# Reading a TsaE minibinder, side chain by side chain

TsaE is a bacterial protein that helps make the tRNA modification threonylcarbamoyladenosine. Our target is a Bacteroidota version, possibly just one domain of it. The site spans helices, loops and strands, mixing greasy side chains with charged ones.

The target sequence: MEITIKSLDTIHEAAKEFIKGMGKGKVFAFYGKMGAGKTTFIKALCEVLGVEDVITSPTFSLINEYTDGQGNPIYHFDFYRIKKLEEVYDMGYEDYFYSGCLCLLEWPELIEGILPEDVVKITIEEQADGTRKLVCS

The starting binder, a helical miniprotein of 93 residues: MSRRERERERERERRQEIVMEIAKLYLDYGYDYGVPHEERREFIKLLRRDPEAEARAFEEEVDRRIAETGSRKILEDLKRYKRRIRRYKRLLQ

The two are predicted to dock like this:
Amino acid sequence: MEITIKSLDTIHEAAKEFIKGMGKGKVFAFYGKMGAGKTTFIKALCEVLGVEDVITSPTFSLINEYTDGQGNPIYHFDFYRIKKLEEVYDMGYEDYFYSGCLCLLEWPELIEGILPEDVVKITIEEQADGTRKLVCS
Amino acid sequence: MSRRERERERERERRQEIVMEIAKLYLDYGYDYGVPHEERREFIKLLRRDPEAEARAFEEEVDRRIAETGSRKILEDLKRYKRRIRRYKRLLQ
């Protein structure tokens, strides 16, 4: 799956396209440099799914929990601020990754050894023309 | 747990924190300078096993790029990376 995000004006259309391509995947790991648009796309994705909560990257915890328009939890992780891998074990990551609920992970490289086998890896890259390309592998 | 065991545990935690900071620095560097995903993953794995050796290797790679670049902007950026690597290397000692 490959999706082009032409601008912020079209990001919700890209999120709708992503949702159509999600299949049965539950844990999505977002790769890309700082500023590539990971949090911005995750926000758009959650908005399309009917989340009414304030959607921000977790600042002081590893995880934010949202509720989608159907009442299902969405778990949004940002691992950039971890000081040690033990924090991930201490939070009980298994209860989220194996919950059957949607999990959206930023900076998965920092926890590479504990990603589930069925994780869907997503790369966001800025293109030379300023658009962003989202590639599922 | 004895007082000595608690002291050893705190030192291990401090080292793990330094290792994590080096991993973050390497990810920023790798994205900036086009290090492939598999090489970034391999570095993080090796860093956990032998952080002193991998921090030296990281500094050596930055030194090679410093020697190769003709760009003043890139040179200044690489020097900032080198200073941060050297700080973390001292903290590991």
């Amino acid at each position: 799956m490959e999706i082009t995000i032409k601008s912020l004006d079209t990001i919700h259309e890209a999120a709708k396209e992503f949702i159509k391509g999600m299949g049965k995947g539950k844990v999505f790991a977002f790769y890309g440099k700082m500023g590539a648009g990971k949090t911005t796309f995750i926000k758009a994705l959650c908005e399309v799914l009917g989340v009414e909560d304030v959607i921000t990257s977790p600042t002081f915890s590893l995880i934010n929990e949202y509720t989608d328009g159907q009442g299902n939890p969405i778990y949004h992780f940002d691992f950039y601020r971890i000081k040690k891998l033990e924090e991930v074990y201490d939070m009980g990551y298994e209860d989220y990754f194996y919950s059957g609920c949607l999990c959206l992970l930023e900076w998965p490289e920092l926890i590479e050894g504990i990603l589930p086998e069925d994780v869907v890896k997503i790369t966001i890259e800025e293109q030379a023309d300023g658009t962003r390309k989202l590639v599922c592998s | 747990m004895s007082r000595r065991e608690r002291e050893r545990e705190r030192e291990r935690e401090r080292r793990q924190e330094i290792v994590m900071e080096i991993a973050k620095l390497y990810l920023d560097y790798g994205y900036d300078y086009g290090v492939p995903h598999e090489e970034r993953r391999e570095f993080i794995k090796l860093l956990r096993r032998d952080p002193e050796a991998e921090a030296r290797a990281f500094e050596e790679e930055v030194d090679r790029r410093i020697a190769e670049t003709g760009s003043r902007k890139i040179l200044e950026d690489l020097k900032r990376y080198k200073r941060r690597i050297r700080r973390y290397k001292r903290l590991l000692q």

Each mutant is built on and compared with the best design so far, which we call the baseline. All structures and binding changes here are computed predictions, with nothing measured at the bench. Substitutions always refer to the binder.

## 1. M20L/I44Y

What does M20L/I44Y do to affinity? The prediction is that it lowers it.

Binder M20, on helix 1, nestles among target I82, K83, K84, L85 and L110, while I44, on helix 2, rests against target E109. The mutant has no reliable docked structure. Branched leucine may fit less well than flexible methionine, or tyrosine may be too bulky.

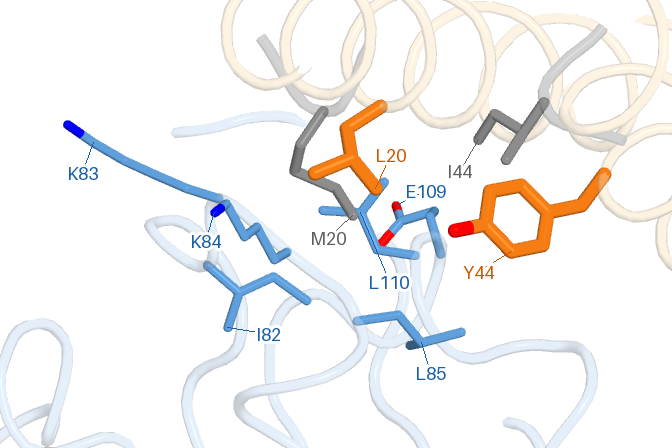
M20L/I44Y near target I82, L85, E109 and L110, with old side chains gray, new ones orange and target residues blue. These views use one predicted model apiece and draw its polar contacts as dashes; the text counts only contacts that most of the models share.

## 2. D28M/K45N

If only improvements make the cut, does D28M/K45N qualify? It does: predicted binding goes up, and this becomes the baseline.

Position 28, on helix 1, trades a hydrogen bond to target Y80 for packing against target W107. Methionine plausibly suits that aromatic surface better than charged aspartate. Position 45 has no lasting target contact either way, though its contribution isn't tested separately.

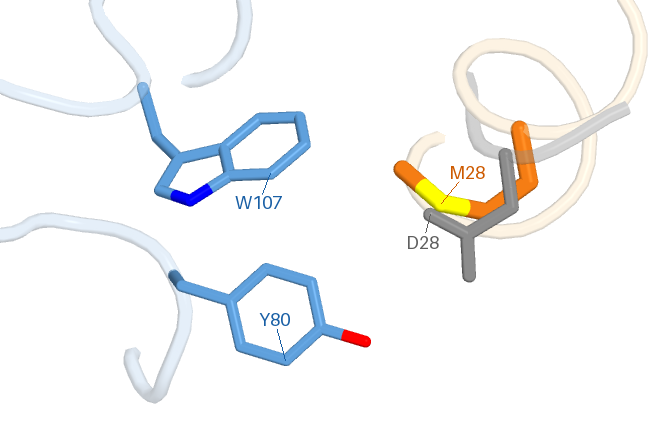
D28M beside target Y80 and W107.

## 3. M28F/R40T

Does M28F/R40T leave binding intact? No, it is predicted to impair it.

F28 reaches target Y80 as well as W107, which looks attractive. On helix 2, however, T40 gives up arginine's faint touch on target E109, and binder I44 loses E109 too. The ring may shift the fit, or that acidic residue may need arginine nearby.

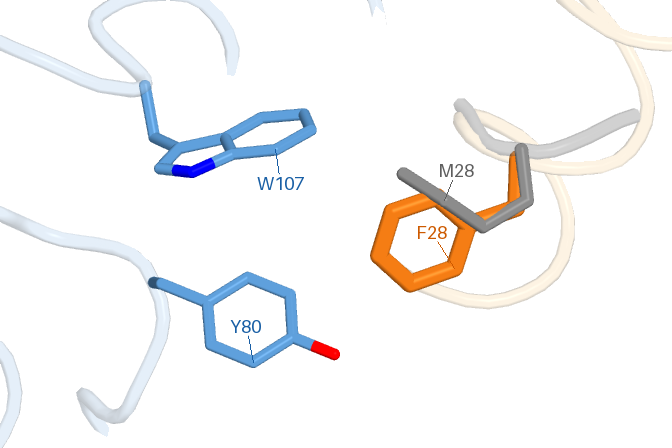
M28F with target Y80 and W107.

## 4. I44R/R48Y

How does I44R/R48Y change affinity? It raises it in the model, so both substitutions are carried forward.

Where I44 rested on target E109, R44 hydrogen bonds to its backbone and lies against target E112. Further along helix 2, position 48 exchanges a hydrogen bond to the target L110 backbone for packing on target L85. Arginine near acids and a ring against leucine both make chemical sense, so either could be responsible.

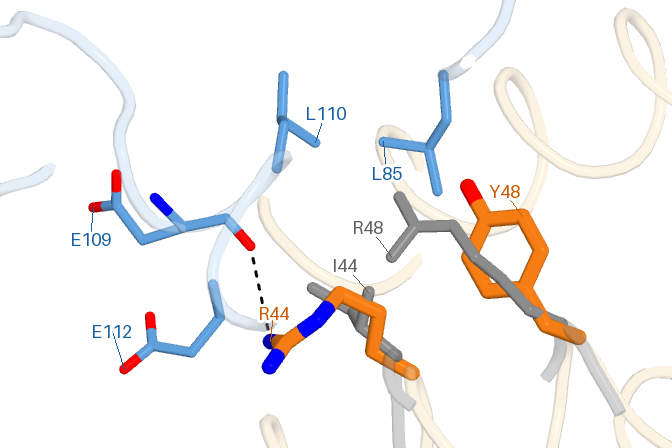
I44R/R48Y among target L85, E109, L110 and E112.

## 5. M20F/Y31S

Does M20F/Y31S count as an upgrade? No, predicted binding drops sharply.

In the baseline, binder Y31 on helix 1 lies against target G32, K33 and E109, hydrogen bonding to E109 and the G32 backbone. Serine is probably too short for that job, and phenylalanine may crowd M20's niche along target I82 to L85. No dependable pose emerges to tell us which matters.

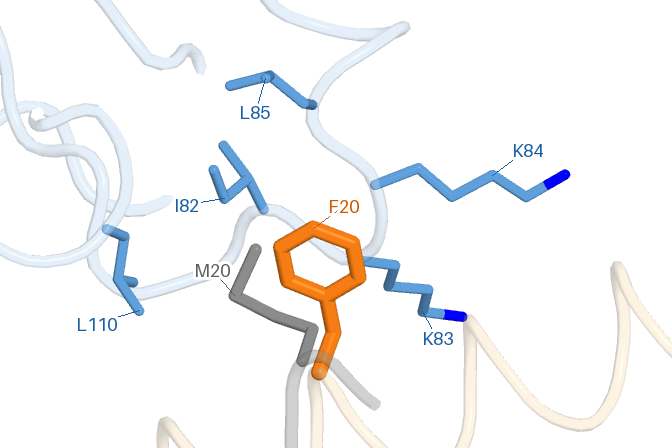
M20F against target I82, K83, K84, L85 and L110.

## 6. Q16Y/Y48V

Does binding survive Q16Y/Y48V? It is predicted to suffer badly.

Binder Q16, on helix 1, normally leans on target K84, and Y48 covers target L85. Valine is hydrophobic but may lack the reach, while tyrosine at 16 adds bulk. The mutant's placement is too uncertain to show new contacts.

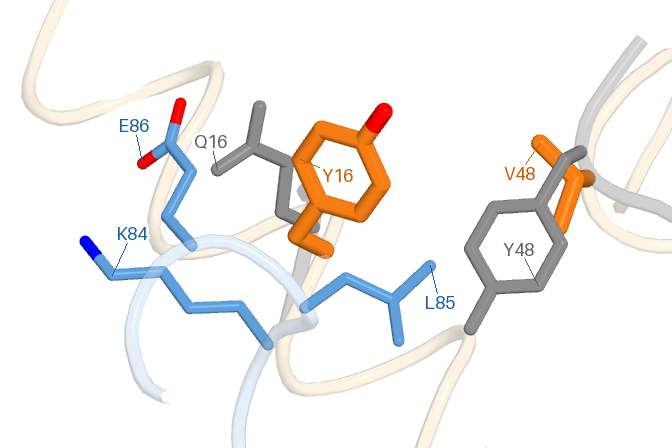
Q16Y/Y48V near target K84, L85 and E86.

## 7. K24F/R41Q

What happens to affinity with K24F/R41Q? It falls steeply in the prediction, with no convincing complex.

Binder K24, on helix 1, hydrogen bonds to the backbones of target Y80 and I82 and packs against target L110. Phenylalanine has no side-chain donor for those bonds, a likely cost. R41Q also removes a positive charge on helix 2 beside target E112.

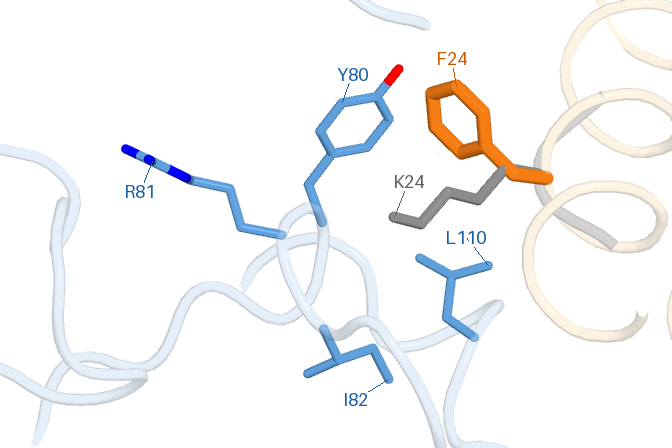
K24F near target Y80, R81, I82 and L110, with the mutant overlaid on the earlier design's pose.

## 8. Y31F/R44Q

Is Y31F/R44Q worth keeping? No, computed binding is much weaker.

Binder position 31 loses the hydroxyl available for bonding to target G32 and E109. Position 44 loses its charge and some reach beside target E109 and E112. Without a trustworthy pose, we can't divide the blame.

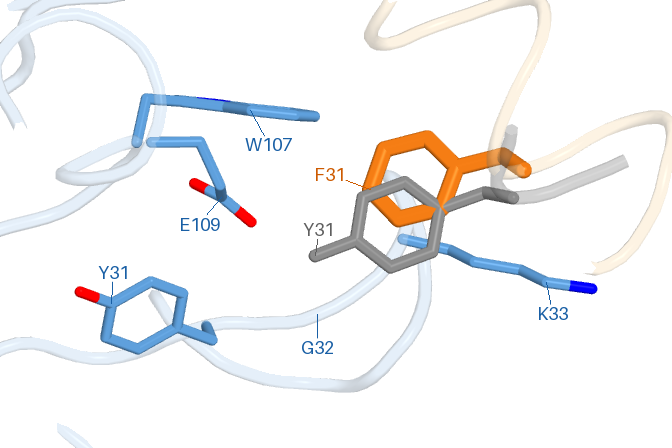
Binder Y31F beside target G32, K33, W107 and E109.

## 9. M28W/H37E

Does M28W/H37E preserve binding? No, the model predicts a large loss and settles on no clear pose.

Tryptophan may be too big for the spot where M28 meets target W107. Binder H37, on helix 2, only grazes target Y31 and E112, but a glutamate there could be repelled by the latter.

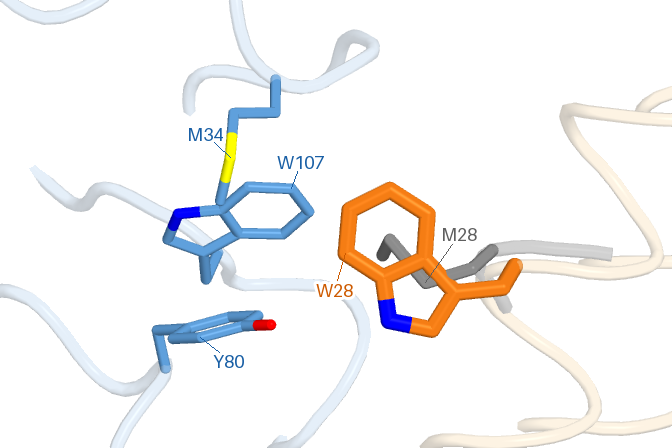
M28W near target M34, Y80 and W107.

## 10. K24L/L27M/H37R/Y48L

Where does K24L/L27M/H37R/Y48L take affinity? Far down, according to the prediction.

Leucine cannot supply K24's bonds to the target backbone. The mutant also alters binder L27, which sits on helix 1 against target W107, E109 and L110, lengthens position 37 and removes the ring at 48. With so many changes and no credible docking, the cause stays open.

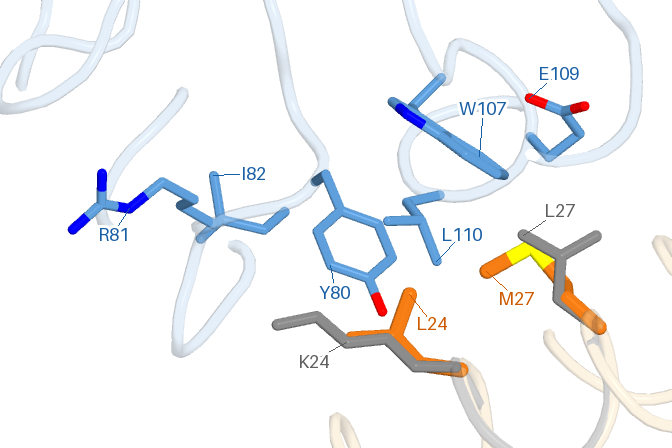
L27M and K24L near target Y80, I82, W107 and L110, with the mutant overlaid on the earlier design's pose.

## 11. Y31E/R44Y

Does Y31E/R44Y earn a place? It doesn't: predicted binding plunges.

Glutamate replaces binder Y31's ring with a negative charge near target E109, while R44Y removes a positive charge from the same neighborhood. Repulsion is a reasonable guess, but the modelled complex is too uncertain to confirm it.

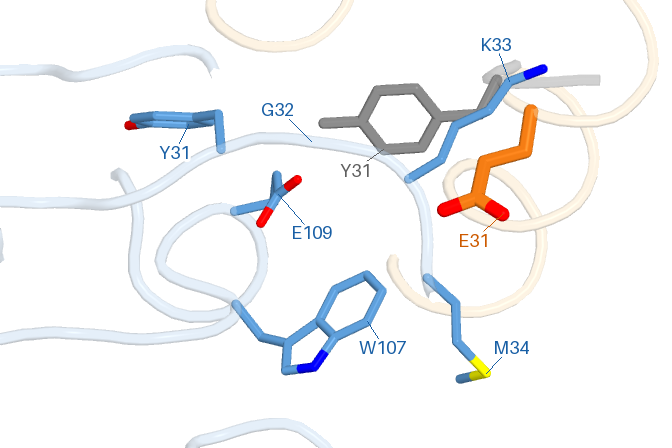
Binder Y31E near target G32, K33, W107 and E109.

## 12. E21D/R44I

Does binding hold up under E21D/R44I? Yes, and it is predicted to improve, giving a new baseline.

Back to isoleucine, position 44 packs on target E109, giving up arginine's backbone bond and its contact with target E112. Meanwhile binder R40 forms a salt bridge with E109, M20 regains target L110, and binder Y31 reaches target W107. The smaller residue may let the interface settle, although D21 on helix 1, which has no steady target contact, could act indirectly.

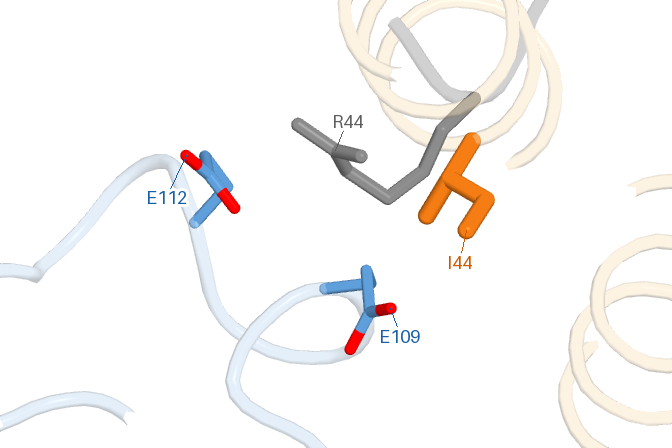
R44I beside target E109 and E112.

## 13. I18V/Y31F/R41S/R56D

What does I18V/Y31F/R41S/R56D do to affinity? Predicted affinity rises, and the whole set joins the baseline.

Binder F31 loses tyrosine's hydrogen bonds and its contact with target E109, but stays against target G32, K33 and W107. S41 adds a hydrogen bond to target E112, and binder R40 packs against E109. Positions 18 (helix 1) and 56 (helix 3) make no steady target contact. Since Y31F is tolerated here, R44Q looks the likelier problem in mutant 8, though the backgrounds differ.

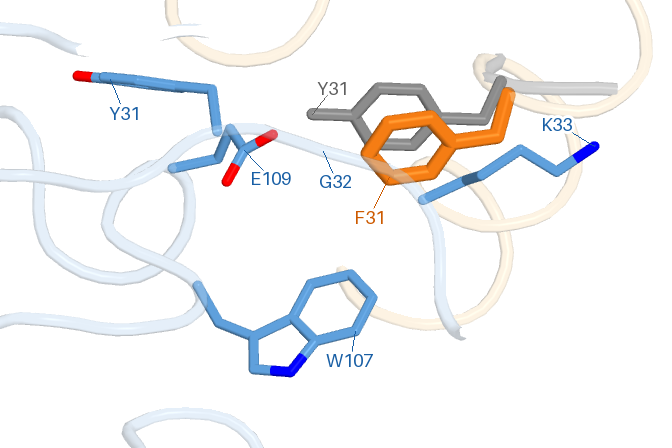
Binder Y31F with target G32, K33, W107 and E109.

## 14. Q16R/L27I/F31H/Y48H

Does Q16R/L27I/F31H/Y48H make the cut? No, modelled binding is far weaker, with no well-defined pose.

Smaller, more polar histidines replace binder F31 and Y48, the latter now packing on target L85 and L110 and bonding to the L110 backbone. Isoleucine moves position 27's branch closer to the helix, and R16 brings positive charge toward target K84. Any of these could hurt.

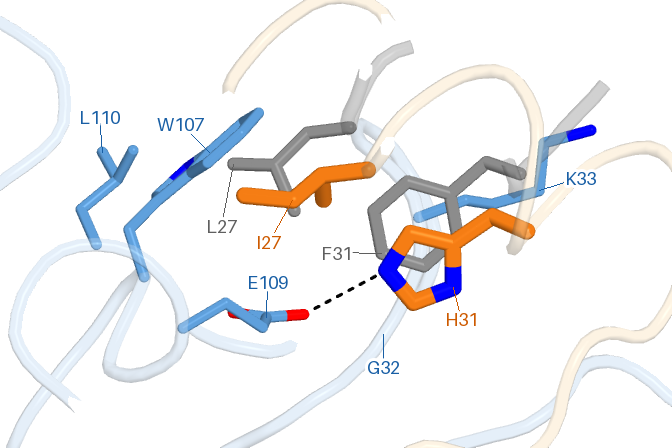
F31H and L27I near target G32, K33, W107, E109 and L110.

## 15. F31H/Y48N

Is binding unharmed by F31H/Y48N? No, it is predicted to weaken greatly.

H31 still meets target G32, K33 and W107, but N48 no longer holds target L85 or L110. Packing also disappears between binder K24 and target Y80, M28 and target W107, and R40 and target E109. Losing the large ring at 48 may loosen the whole interface, though H31 could share the blame.

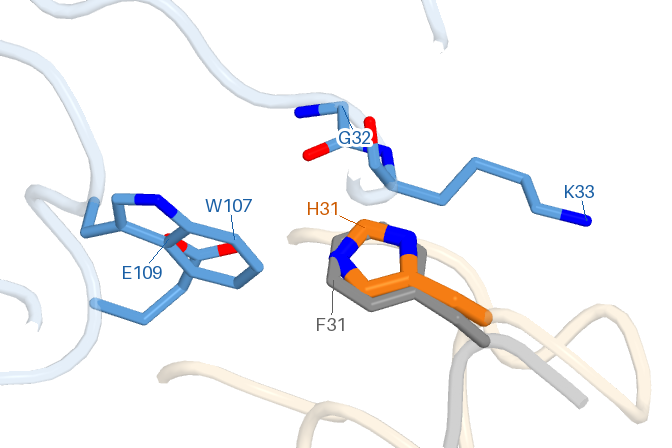
F31H against target G32, K33, W107 and E109.

## 16. E17W/M28F

How does affinity respond to E17W/M28F? The model has it going down.

W17, on helix 1, packs on target K83 as glutamate did, but without the complementary charge. F28 moves from target W107 to Y80, and binder M20 loses target L85. Every mutant with a ring at 28 has fared worse, hinting that methionine fits better, although each carried another substitution.

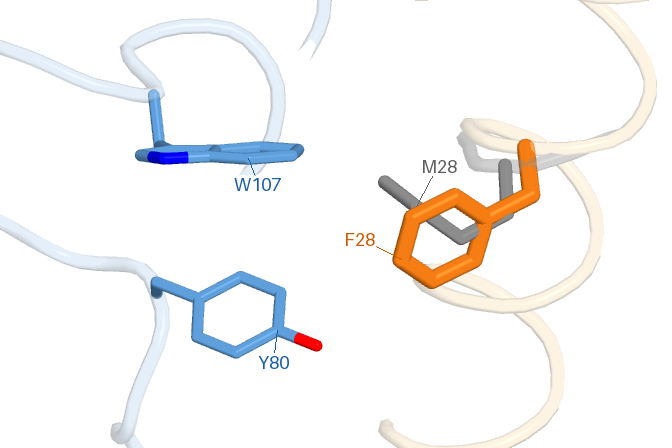
M28F beside target Y80 and W107.

## 17. M20Y/K24R/F31Y/H37F

Is M20Y/K24R/F31Y/H37F a step up? No, predicted binding falls a long way.

Binder Y31 recovers its hydrogen bonds, and R24 keeps those to the target backbone. But Y20 loses target L85, R24 loses target L110, and F37 keeps target Y31 while losing histidine's contact with target T123. Binder R40's salt bridge and S41's hydrogen bond also vanish. The bulkier residues may be prying the surfaces apart.

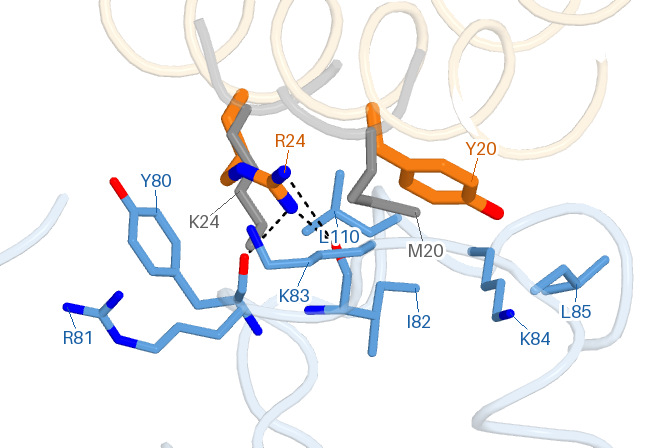
M20Y and K24R near target Y80, I82, K84, L85 and L110.

## 18. F31Y/R87E

Does F31Y/R87E leave binding intact? Yes, it is essentially untouched in the prediction, and the baseline stays.

Binder Y31 again bonds to target G32 and E109, while R40 loses its packing on E109. Position 87, on helix 4, has no steady target contact either way. The hydroxyl seems to offer little net gain, perhaps because its bonds only replace those to water. That points to the other substitutions behind mutant 17's decline.

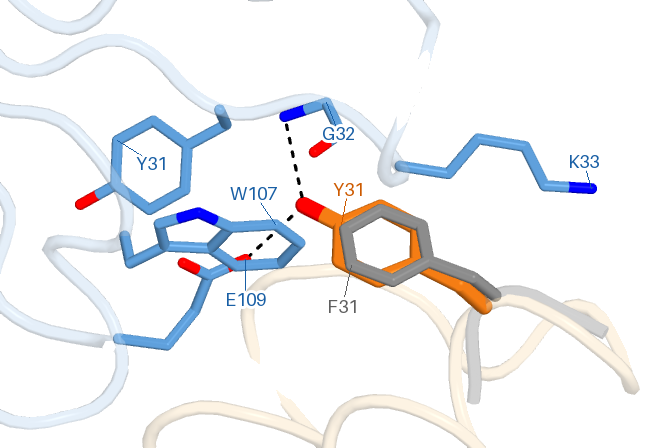
Binder F31Y beside target G32, K33, W107 and E109.

## What TsaE wants from a binder

Mutant 13 is the best design, with a confidently modelled interface and much better predicted binding than the start. It carries I18V/E21D/D28M/Y31F/R41S/K45N/R48Y/R56D.

Its sequence: MSRRERERERERERRQEVVMDIAKLYLMYGFDYGVPHEERSEFINLLYRDPEAEADAFEEEVDRRIAETGSRKILEDLKRYKRRIRRYKRLLQ

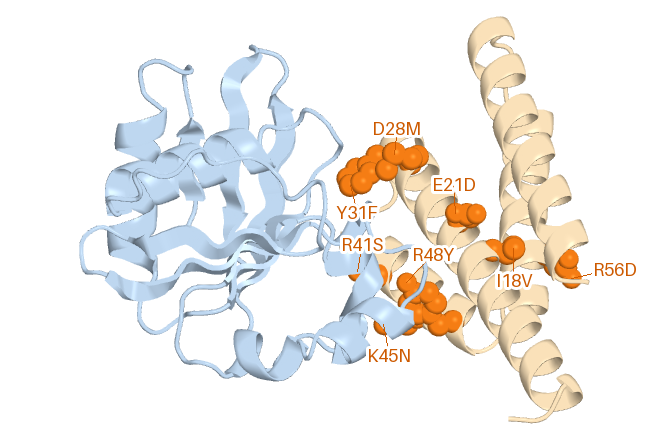
The final complex, with the target pale blue, the binder pale orange and side chains that differ from the start as orange spheres.

Substitutions were always tested together, so these preferences are inferences. On binder helix 1, the predictions favor flexible methionines at 20 and 28, against target I82 to L85 and W107 respectively. They favor lysine at 24 to bond with the target backbone, leucine at 27 against target W107 and L110, and phenylalanine or tyrosine at 31 over target G32 and K33. Binder E13, Q16 and E17 meet the target's K83 and K84.

On helix 2, they favor histidine at 37 by target Y31 and T123, arginine at 40 to pair with target E109, and serine at 41 to bond with target E112. Compact isoleucine suits 44, and tyrosine at 48 covers target L85 and L110.

The predictions argue against rings at binder positions 20, 24, 28 and 44, small or acidic residues at 31, and shorter side chains at 48. Above all, they disfavor buying a new contact at the cost of the packing around it.